User: The target is a peptidoglycan binding-like domain-containing protein from Azospirillum: MNRRLLPALTGAMLCGSLLLATPAFAACETDNLPDEMRLAFISGAQEALNEHGFNAGPVDGKMGSRTRTAIRSYQRAAKLPVDGCATQGLLDHLNFSQPKIYGPGKRR

The starting minibinder is: SLEEKVEEALEAIDELMEAIENGSEEEKEEKKRKVAEALAELEIELEIEGDMSPEVIQLIQFLRILQRAGKKLSDDILMRVLEYLKEEVEEMR

Computed backbone of the complex, before any changes:
């Protein structure tokens, strides 16, 4: 299992893919979008996450730590890749999943 | 044709932008539906007739995003998104 277990090696430059994810923070599809596209993407995700009770914070189109945490929580619950990114696949899942997946805060 | 869908999208965008500034809530919702329809048709036409330049690929992705998220944007964010979108669609003329 393999390569995913390398994190135990701690801060090593190990040349792992994580370090090759670049020091630049451009890890998500949305990071390279024009500001207006990113606003639409993230705002849509924030609103949908809040409707599902994942507490993404204010719907302001900003990828803050609260929004990123909510995305990961949803991805984990939905068994999606847990990358913390607001992707088209994330929005599709939030809007169309069956059964709907709710977080601890809002549904009830 | 692509040219027809580009012009229809630009007209719908302009109508929505005016409705955001001067229209009733009912008029805004009507124009949002028209924009959504026009952009959906434009996306299909771009996939059929557009080249695969980075600009066309990015616009297709943007149109897909708007189909998923556009109904949930506040008026302020929507206006900013529409201004940018209009410029991108105009480049397809």
């Amino acid at each position: 299992m393999n390569r995913r277990l390398l994190p135990a090696l701690t801060g090593a430059m190990l040349c792992g893919s994580l370090l090759l994810a670049t020091p630049a923070f451009a890890a998500c599809e949305t990071d390279n979008l024009p500001d207006e596209m990113r606003l639409a993407f993230i705002s849509g995700a924030q609103e949908a996450l809040n409707e599902h009770g994942f507490n993404a914070g204010p719907v302001d189109g900003k990828m803050g730590s609260r929004t990123r945490t909510a995305i990961r929580s949803y991805q984990r619950a939905a068994k999606l890749p847990v990358d913390g990114c607001a992707t088209q696949g994330l929005l599709d899942h939030l809007n169309f999943s069956q059964p709907k997946i709710y977080g601890p805060g809002k549904r009830r | 044709s692509l040219e027809e869908k580009v012009e229809e999208a630009l007209e719908a965008i302009d109508e929505l932008m005016e409705a955001i500034e001067n229209g009733s809530e009912e008029e805004k919702e009507e124009k949002k539906r028209k924009v959504a329809e026009a952009l959906a048709e434009l996306e299909i036409e771009l996939e059929i007739e557009g080249d695969m330049s980075p600009e066309v690929i990015q616009l297709i992705q943007f149109l897909r995003i708007l189909q998923r998220a556009g109904k949930k944007l506040s008026d302020d964010i929507l206006m900013r998104v529409l201004e940018y979108l209009k410029e991108e669609v105009e480049e397809m003329r």

Where do they meet?

Model: The binder's third and fourth helices and their connecting loop cover a mostly helical site. Target Pro34, Met37, Ala40, Phe41 and Leu91 offer nonpolar surface, alongside acidic Glu36, Glu47, Glu51 and Asp92. Every structure and binding outcome here comes from computation rather than measurement.

User: Binder Val81, in helix four, grazes target Glu36 and Ala40. Does Val81Lys strengthen the binder's hold?

Model: No, predicted binding gets weaker, and no reliable pose emerges. A long, charged side chain may fit poorly beside target Ala40.

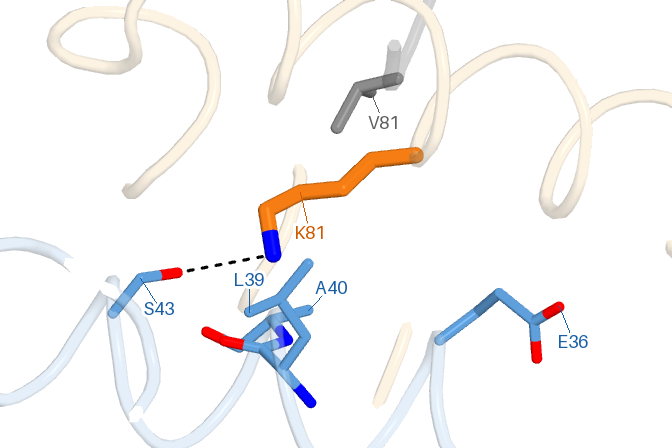
Val81Lys near target Glu36, Leu39, Ala40 and Ser43, with the old side chain gray, the new one orange and target residues blue. The close-ups each come from a single predicted structure, whose polar contacts are dashed; a bond that most other predictions lack is treated as absent in the text.

User: Classify the effect of Phe62Trp+Ala69Gly. Binder Phe62 rests against target Met37, while Ala69 brushes target Ala40, Gly44 and Leu91.

Model: Predicted binding decreases, with the placement uncertain. Tryptophan may be too bulky, or glycine may make the loop too flexible.

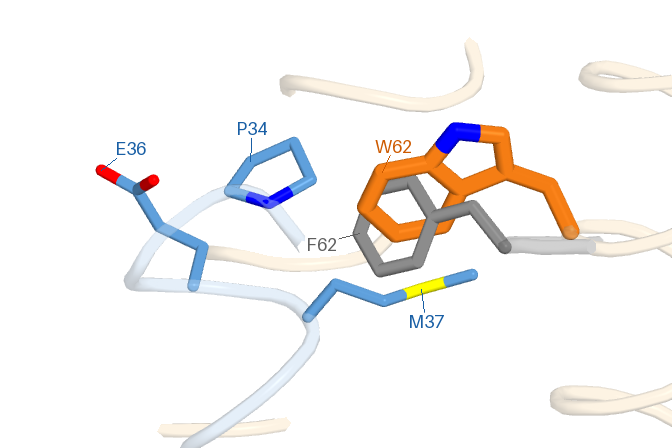
Phe62Trp with target Pro34, Glu36 and Met37.

User: Binder Tyr84, in helix four, lies against target Pro34, Glu36 and Met37. Is Tyr84Val a stronger binder than the running best?

Model: No, it is predicted to be weaker. Its contacts are unresolved, but valine probably cannot span the surface the ring covers.

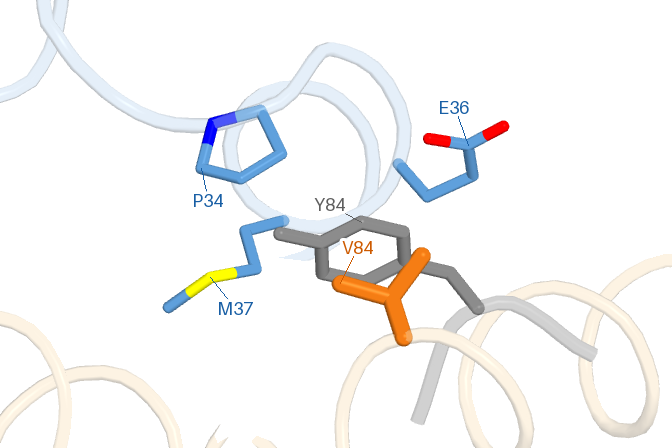
Tyr84Val with target Pro34, Glu36 and Met37.

User: Does binding get worse or better with Leu66Lys+Tyr84Ser? This replaces the same tyrosine and binder Leu66, which just reaches target Ala40.

Model: Worse, the prediction suggests, with no dependable pose. Losing the ring or putting charge near nonpolar surface could each be responsible.

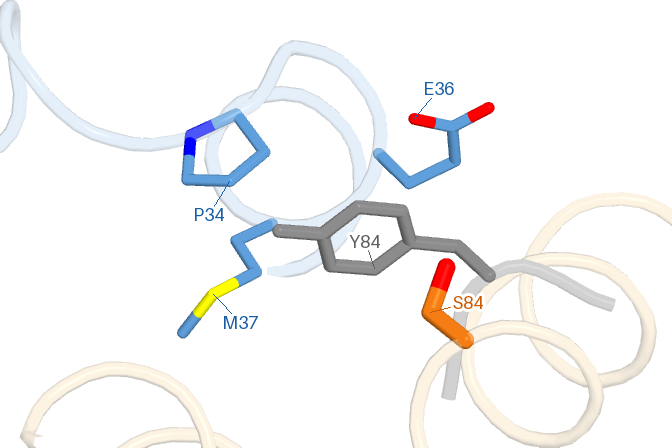
Tyr84Ser with target Pro34, Glu36 and Met37.

User: Say what Lys72Asp+Val81His does. Binder Lys72, in the loop, touches target Glu47 and forms a salt bridge with Glu51; binder Val81 skims target Glu36 and Ala40.

Model: It loosens the modelled interaction and leaves the pose uncertain. Aspartate may repel the target's glutamates, though the histidine could also contribute.

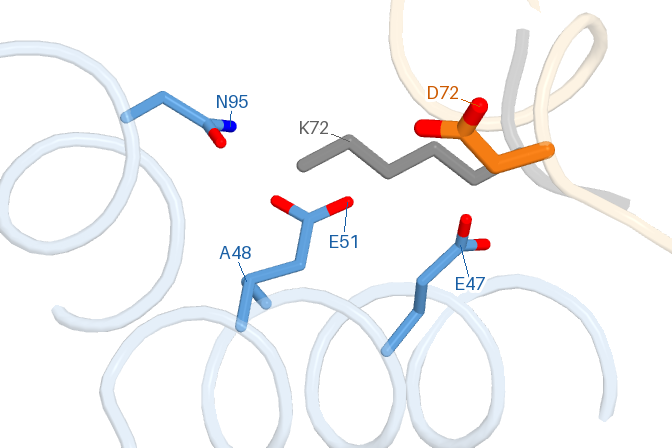
Lys72Asp overlaid beside target Glu47, Ala48, Glu51 and Asn95.

User: Predict how Ile65Gln affects complex formation. Binder Ile65, in helix three, leans on target Phe41.

Model: It is predicted to leave complex formation about the same. The pose shifts, and Gln65 hydrogen-bonds to target Asp92 and touches Phe96. Binder Phe62 moves from target Met37 to Ala40 and Phe41, while binder Leu59 picks up Met37. Binder Arg68 loses its salt bridge to target Asp92, and binder Lys72 its packing against target Glu47. Gains and losses seem to cancel, so the start remains the running best.

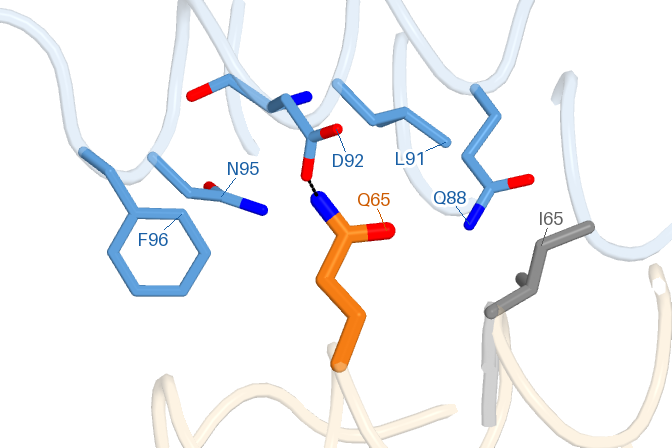
Ile65Gln overlaid beside target Leu91, Asp92 and Phe96.

User: Does Tyr84Leu, replacing the ring over target Pro34, Glu36 and Met37, strengthen the hold?

Model: No, computed binding weakens, without a clear pose. Hydrophobicity alone seems insufficient here; a broad, flat shape may matter.

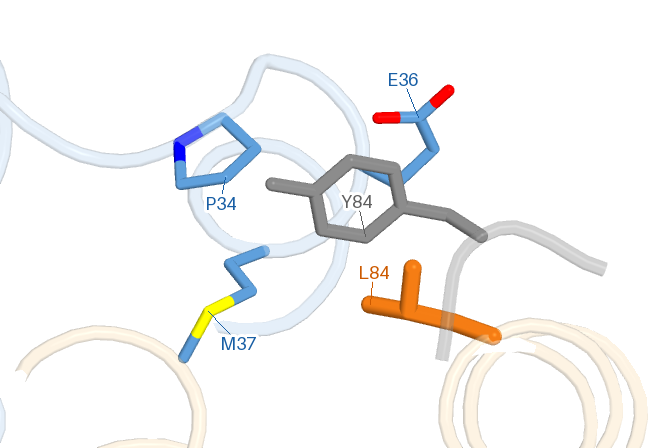
Tyr84Leu with target Pro34, Glu36 and Met37.

User: Classify Gln58Ile+Tyr84His. Binder Gln58, in helix three, shares target Pro34 and Met37 with the tyrosine.

Model: Binding is predicted to decrease, and the contacts cannot be assigned. Histidine's smaller, more polar ring may be a poor replacement, but its effect cannot be separated from the isoleucine's.

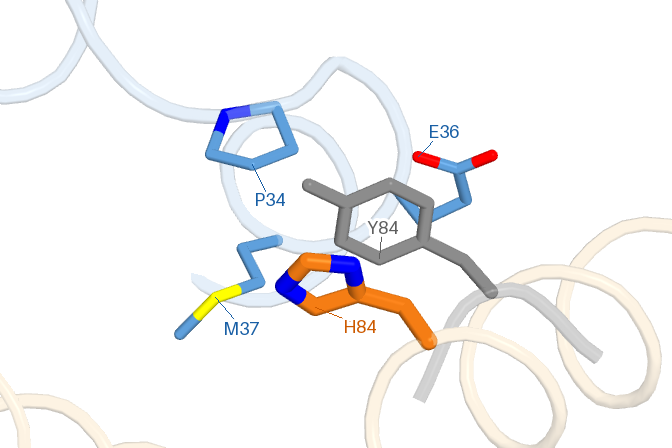
Tyr84His with target Pro34, Glu36 and Met37.

User: Is Lys72Met+Arg80Asn stronger than the running best? Binder Lys72 meets target Glu47 and Glu51, and binder Arg80, in helix four, lightly touches target Glu36.

Model: No, weaker in the prediction, with no settled placement. Removing two positive charges plausibly reduces attraction to this acidic site.

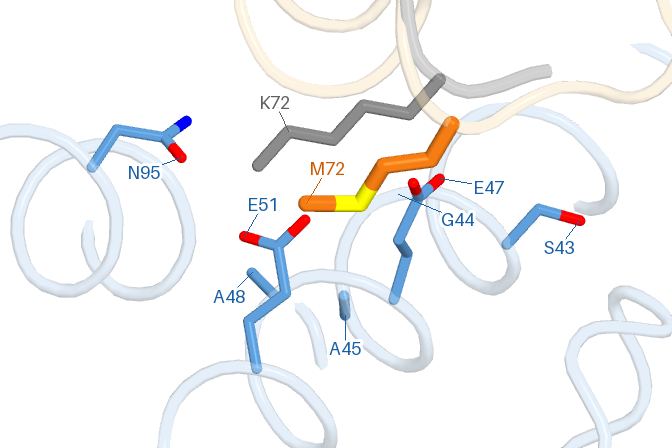
Lys72Met overlaid beside target Gly44, Glu47 and Glu51.

User: Is binding worse or better with Arg80Gln alone, given the arginine's marginal contact with target Glu36?

Model: It is expected to be worse, and the pose is unclear. So slight a contact hardly explains this, though arginine's reach or charge may matter.

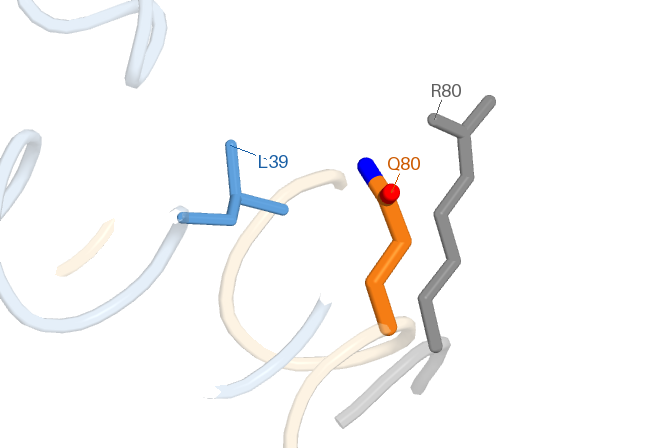
Arg80Gln with target Leu39.

User: What does Leu73Ala+Tyr84Ile do? Binder Leu73, in the loop, sits on target Ala40, and the tyrosine covers target Pro34, Glu36 and Met37.

Model: It loosens the predicted interaction, leaving no trustworthy pose. Both substitutions shrink side chains, probably sacrificing packing.

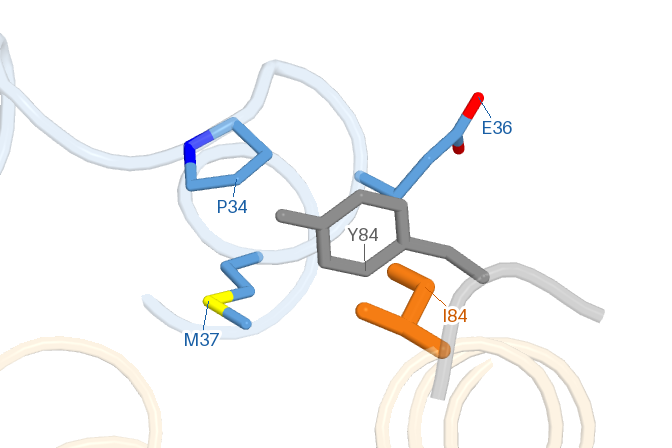
Tyr84Ile with target Pro34, Glu36 and Met37.

User: Predict the outcome of Ile65Val+Leu73Phe, where the old residues touch target Phe41 and Ala40, respectively.

Model: Complex formation is predicted to be strongly favoured, and this design becomes the running best. Val65 keeps target Phe41 and adds Ala40, while Phe73 keeps target Ala40 and adds Ser43. Binder Gln58 also gains target Leu33, and binder Phe62 gains target Ala40. A smaller helix residue and a larger loop residue may fit more closely around that small alanine, though neither can be credited alone.

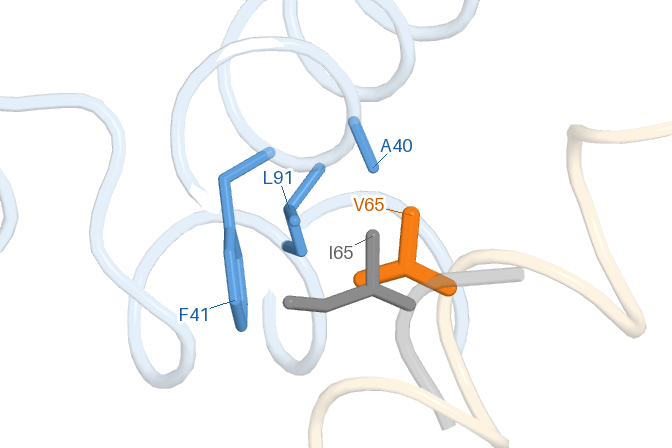
Ile65Val overlaid beside target Ala40, Phe41 and Leu91.

User: On that design, does Tyr84Phe strengthen the hold? The tyrosine still contacts target Pro34, Glu36 and Met37.

Model: No, predicted binding stays roughly where it was, and tyrosine is kept. Phenylalanine meets the same residues, suggesting that the ring matters and the hydroxyl is dispensable.

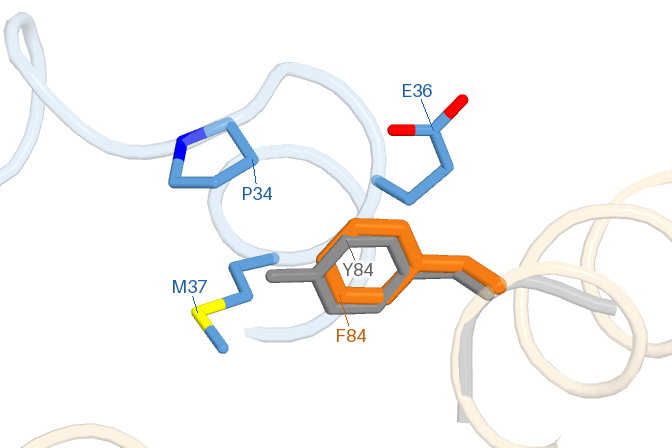
Tyr84Phe with target Pro34, Glu36 and Met37.

User: Classify Gln61Leu. Binder Gln61, in helix three, touches and hydrogen-bonds to target Gln88.

Model: Computed binding decreases. Leu61 contacts target Met37 instead, which apparently does not repay the lost hydrogen bond.

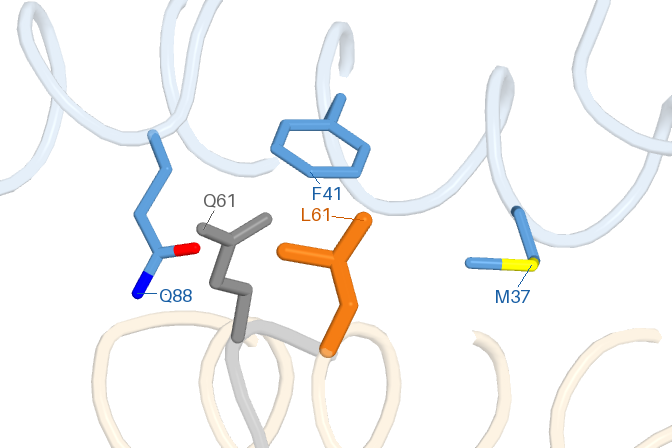
Gln61Leu with target Met37, Phe41 and Gln88.

User: Is Lys72His+Arg80Lys stronger than the running best? Binder Lys72 still engages target Glu47 and Glu51, while binder Arg80 now lies against target Leu39.

Model: No, it is predicted to be far weaker, with no reliable pose. Mostly neutral histidine may forfeit the salt bridge, and lysine may not reproduce arginine's packing.

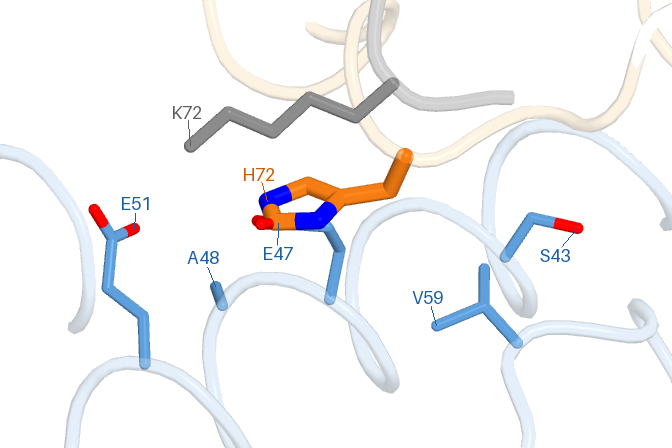
Lys72His overlaid beside target Ser43, Glu47, Glu51 and Val59.

User: Does binding get worse or better with Ala36Lys+Arg68Ile? Binder Ala36, in helix two, has no stable target contact; binder Arg68, in helix three, now rests on target Asn95 and Phe96.

Model: Better, according to the prediction, and both substitutions carry forward. Ile68 touches the same two residues, and binder Lys36 makes no lasting contact. Isoleucine may suit the target's Phe96 ring, or lysine may act indirectly; the contacts do not settle it.

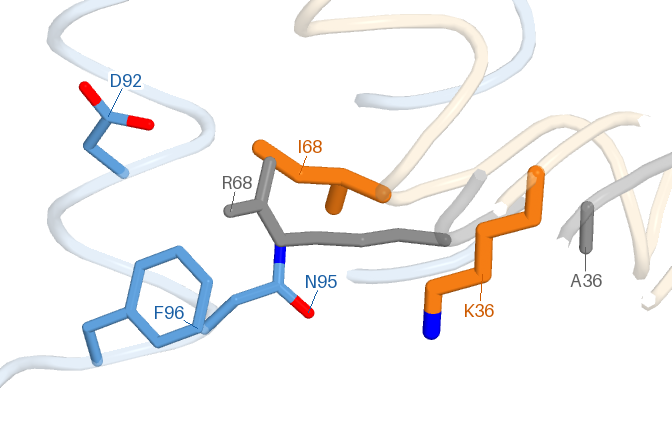
Arg68Ile, made together with Ala36Lys, near target Asp92, Asn95 and Phe96.

User: Say what Phe62Ser does. This helix-three ring now presses against target Met37 and Ala40.

Model: It greatly loosens the modelled interaction, and no clear pose remains. Small, polar serine probably leaves that nonpolar patch uncovered.

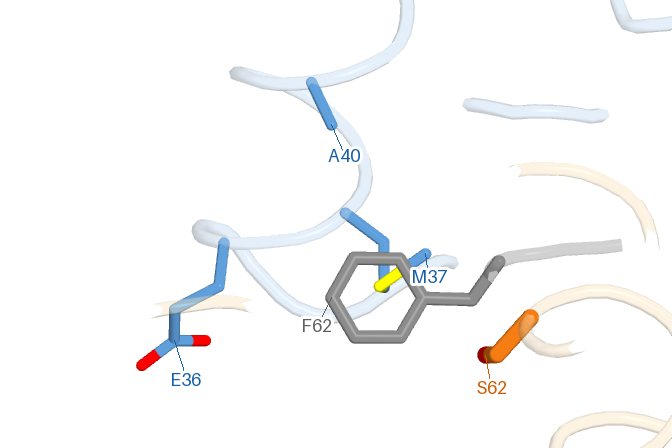
Phe62Ser with target Glu36, Met37 and Ala40.

User: Predict the outcome of Glu87Lys. Binder Glu87, in helix four, has no persistent target contact.

Model: Complex formation is predicted to be favoured, making this the running best. Lys87 has no steady contact either, but binder Gly70 and Lys71 gain backbone hydrogen bonds to target Glu47, and binder Ile68 reaches target Leu91. Binder Lys72 loses its salt bridge to target Glu51. The charge reversal may improve long-range attraction to the acidic site.

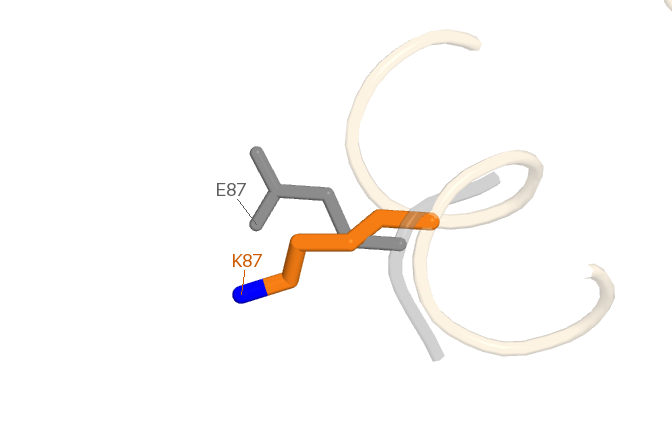
Glu87Lys, with no target residue near enough to draw.

User: Does Glu11Lys+Tyr84Phe strengthen the hold? Binder Glu11, in helix one, lacks stable target contacts, and the tyrosine covers target Pro34, Glu36 and Met37.

Model: No, expected binding stays about level, so neither is kept. Phe84 preserves the ring's contacts and Lys11 gains none, suggesting that added positive charge does not help everywhere.

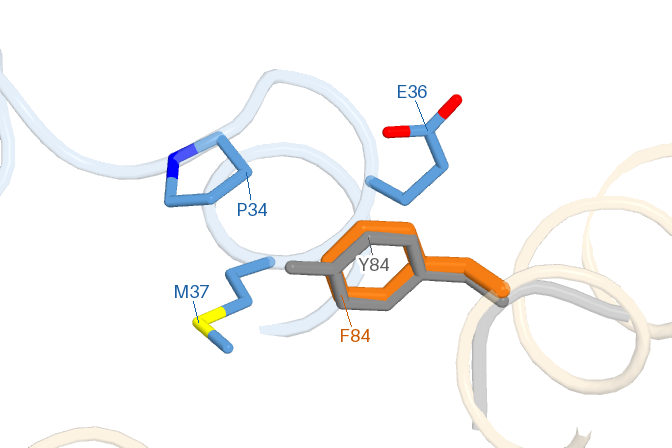
Tyr84Phe with target Pro34, Glu36 and Met37.

User: Which design is best overall?

Model: The one carrying Ala36Lys+Ile65Val+Arg68Ile+Leu73Phe+Glu87Lys. It is predicted to bind far better than the start, with a confidently modelled interface.

Its sequence is: SLEEKVEEALEAIDELMEAIENGSEEEKEEKKRKVKEALAELEIELEIEGDMSPEVIQLIQFLRVLQIAGKKFSDDILMRVLEYLKKEVEEMR

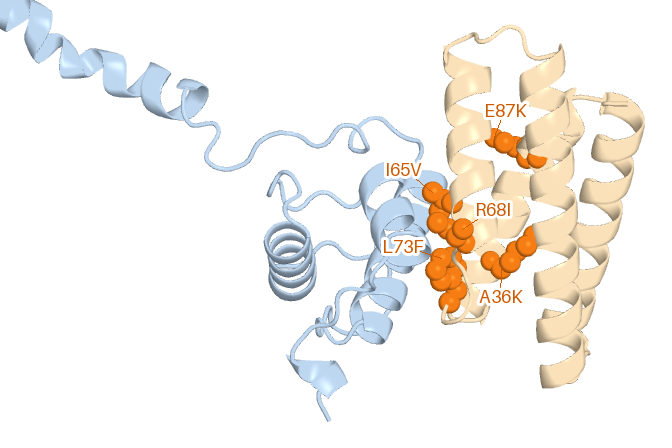
The final complex, with the target pale blue, the binder pale orange and side chains that differ from the start as orange spheres.

User: What does this target want from a binder?

Model: The predictions favour close nonpolar packing around target Met37, Ala40 and Phe41. Binder Phe62 supplies it along with the pair Val65 and Phe73, whose ring extends to target Ser43, Gly44, Glu47 and Val59. Binder position 84 suits tyrosine or phenylalanine. Binder Ile77, Arg80 and Val81 cover target Leu39, while binder Ile68, introduced together with Lys36, covers target Leu91, Asn95 and Phe96.

Around that core, they favour binder Gln61 against target Gln88, backbone hydrogen bonds from binder residues 70 to 72 to target Glu47, and lysine over glutamate at binder position 87.

In the binder, they disfavour nonaromatic residues at 84, serine at 62, leucine at 61, glutamine at 80 and lysine at 81. Keeping Lys72 also looks prudent, although every design that replaces it carries a second substitution.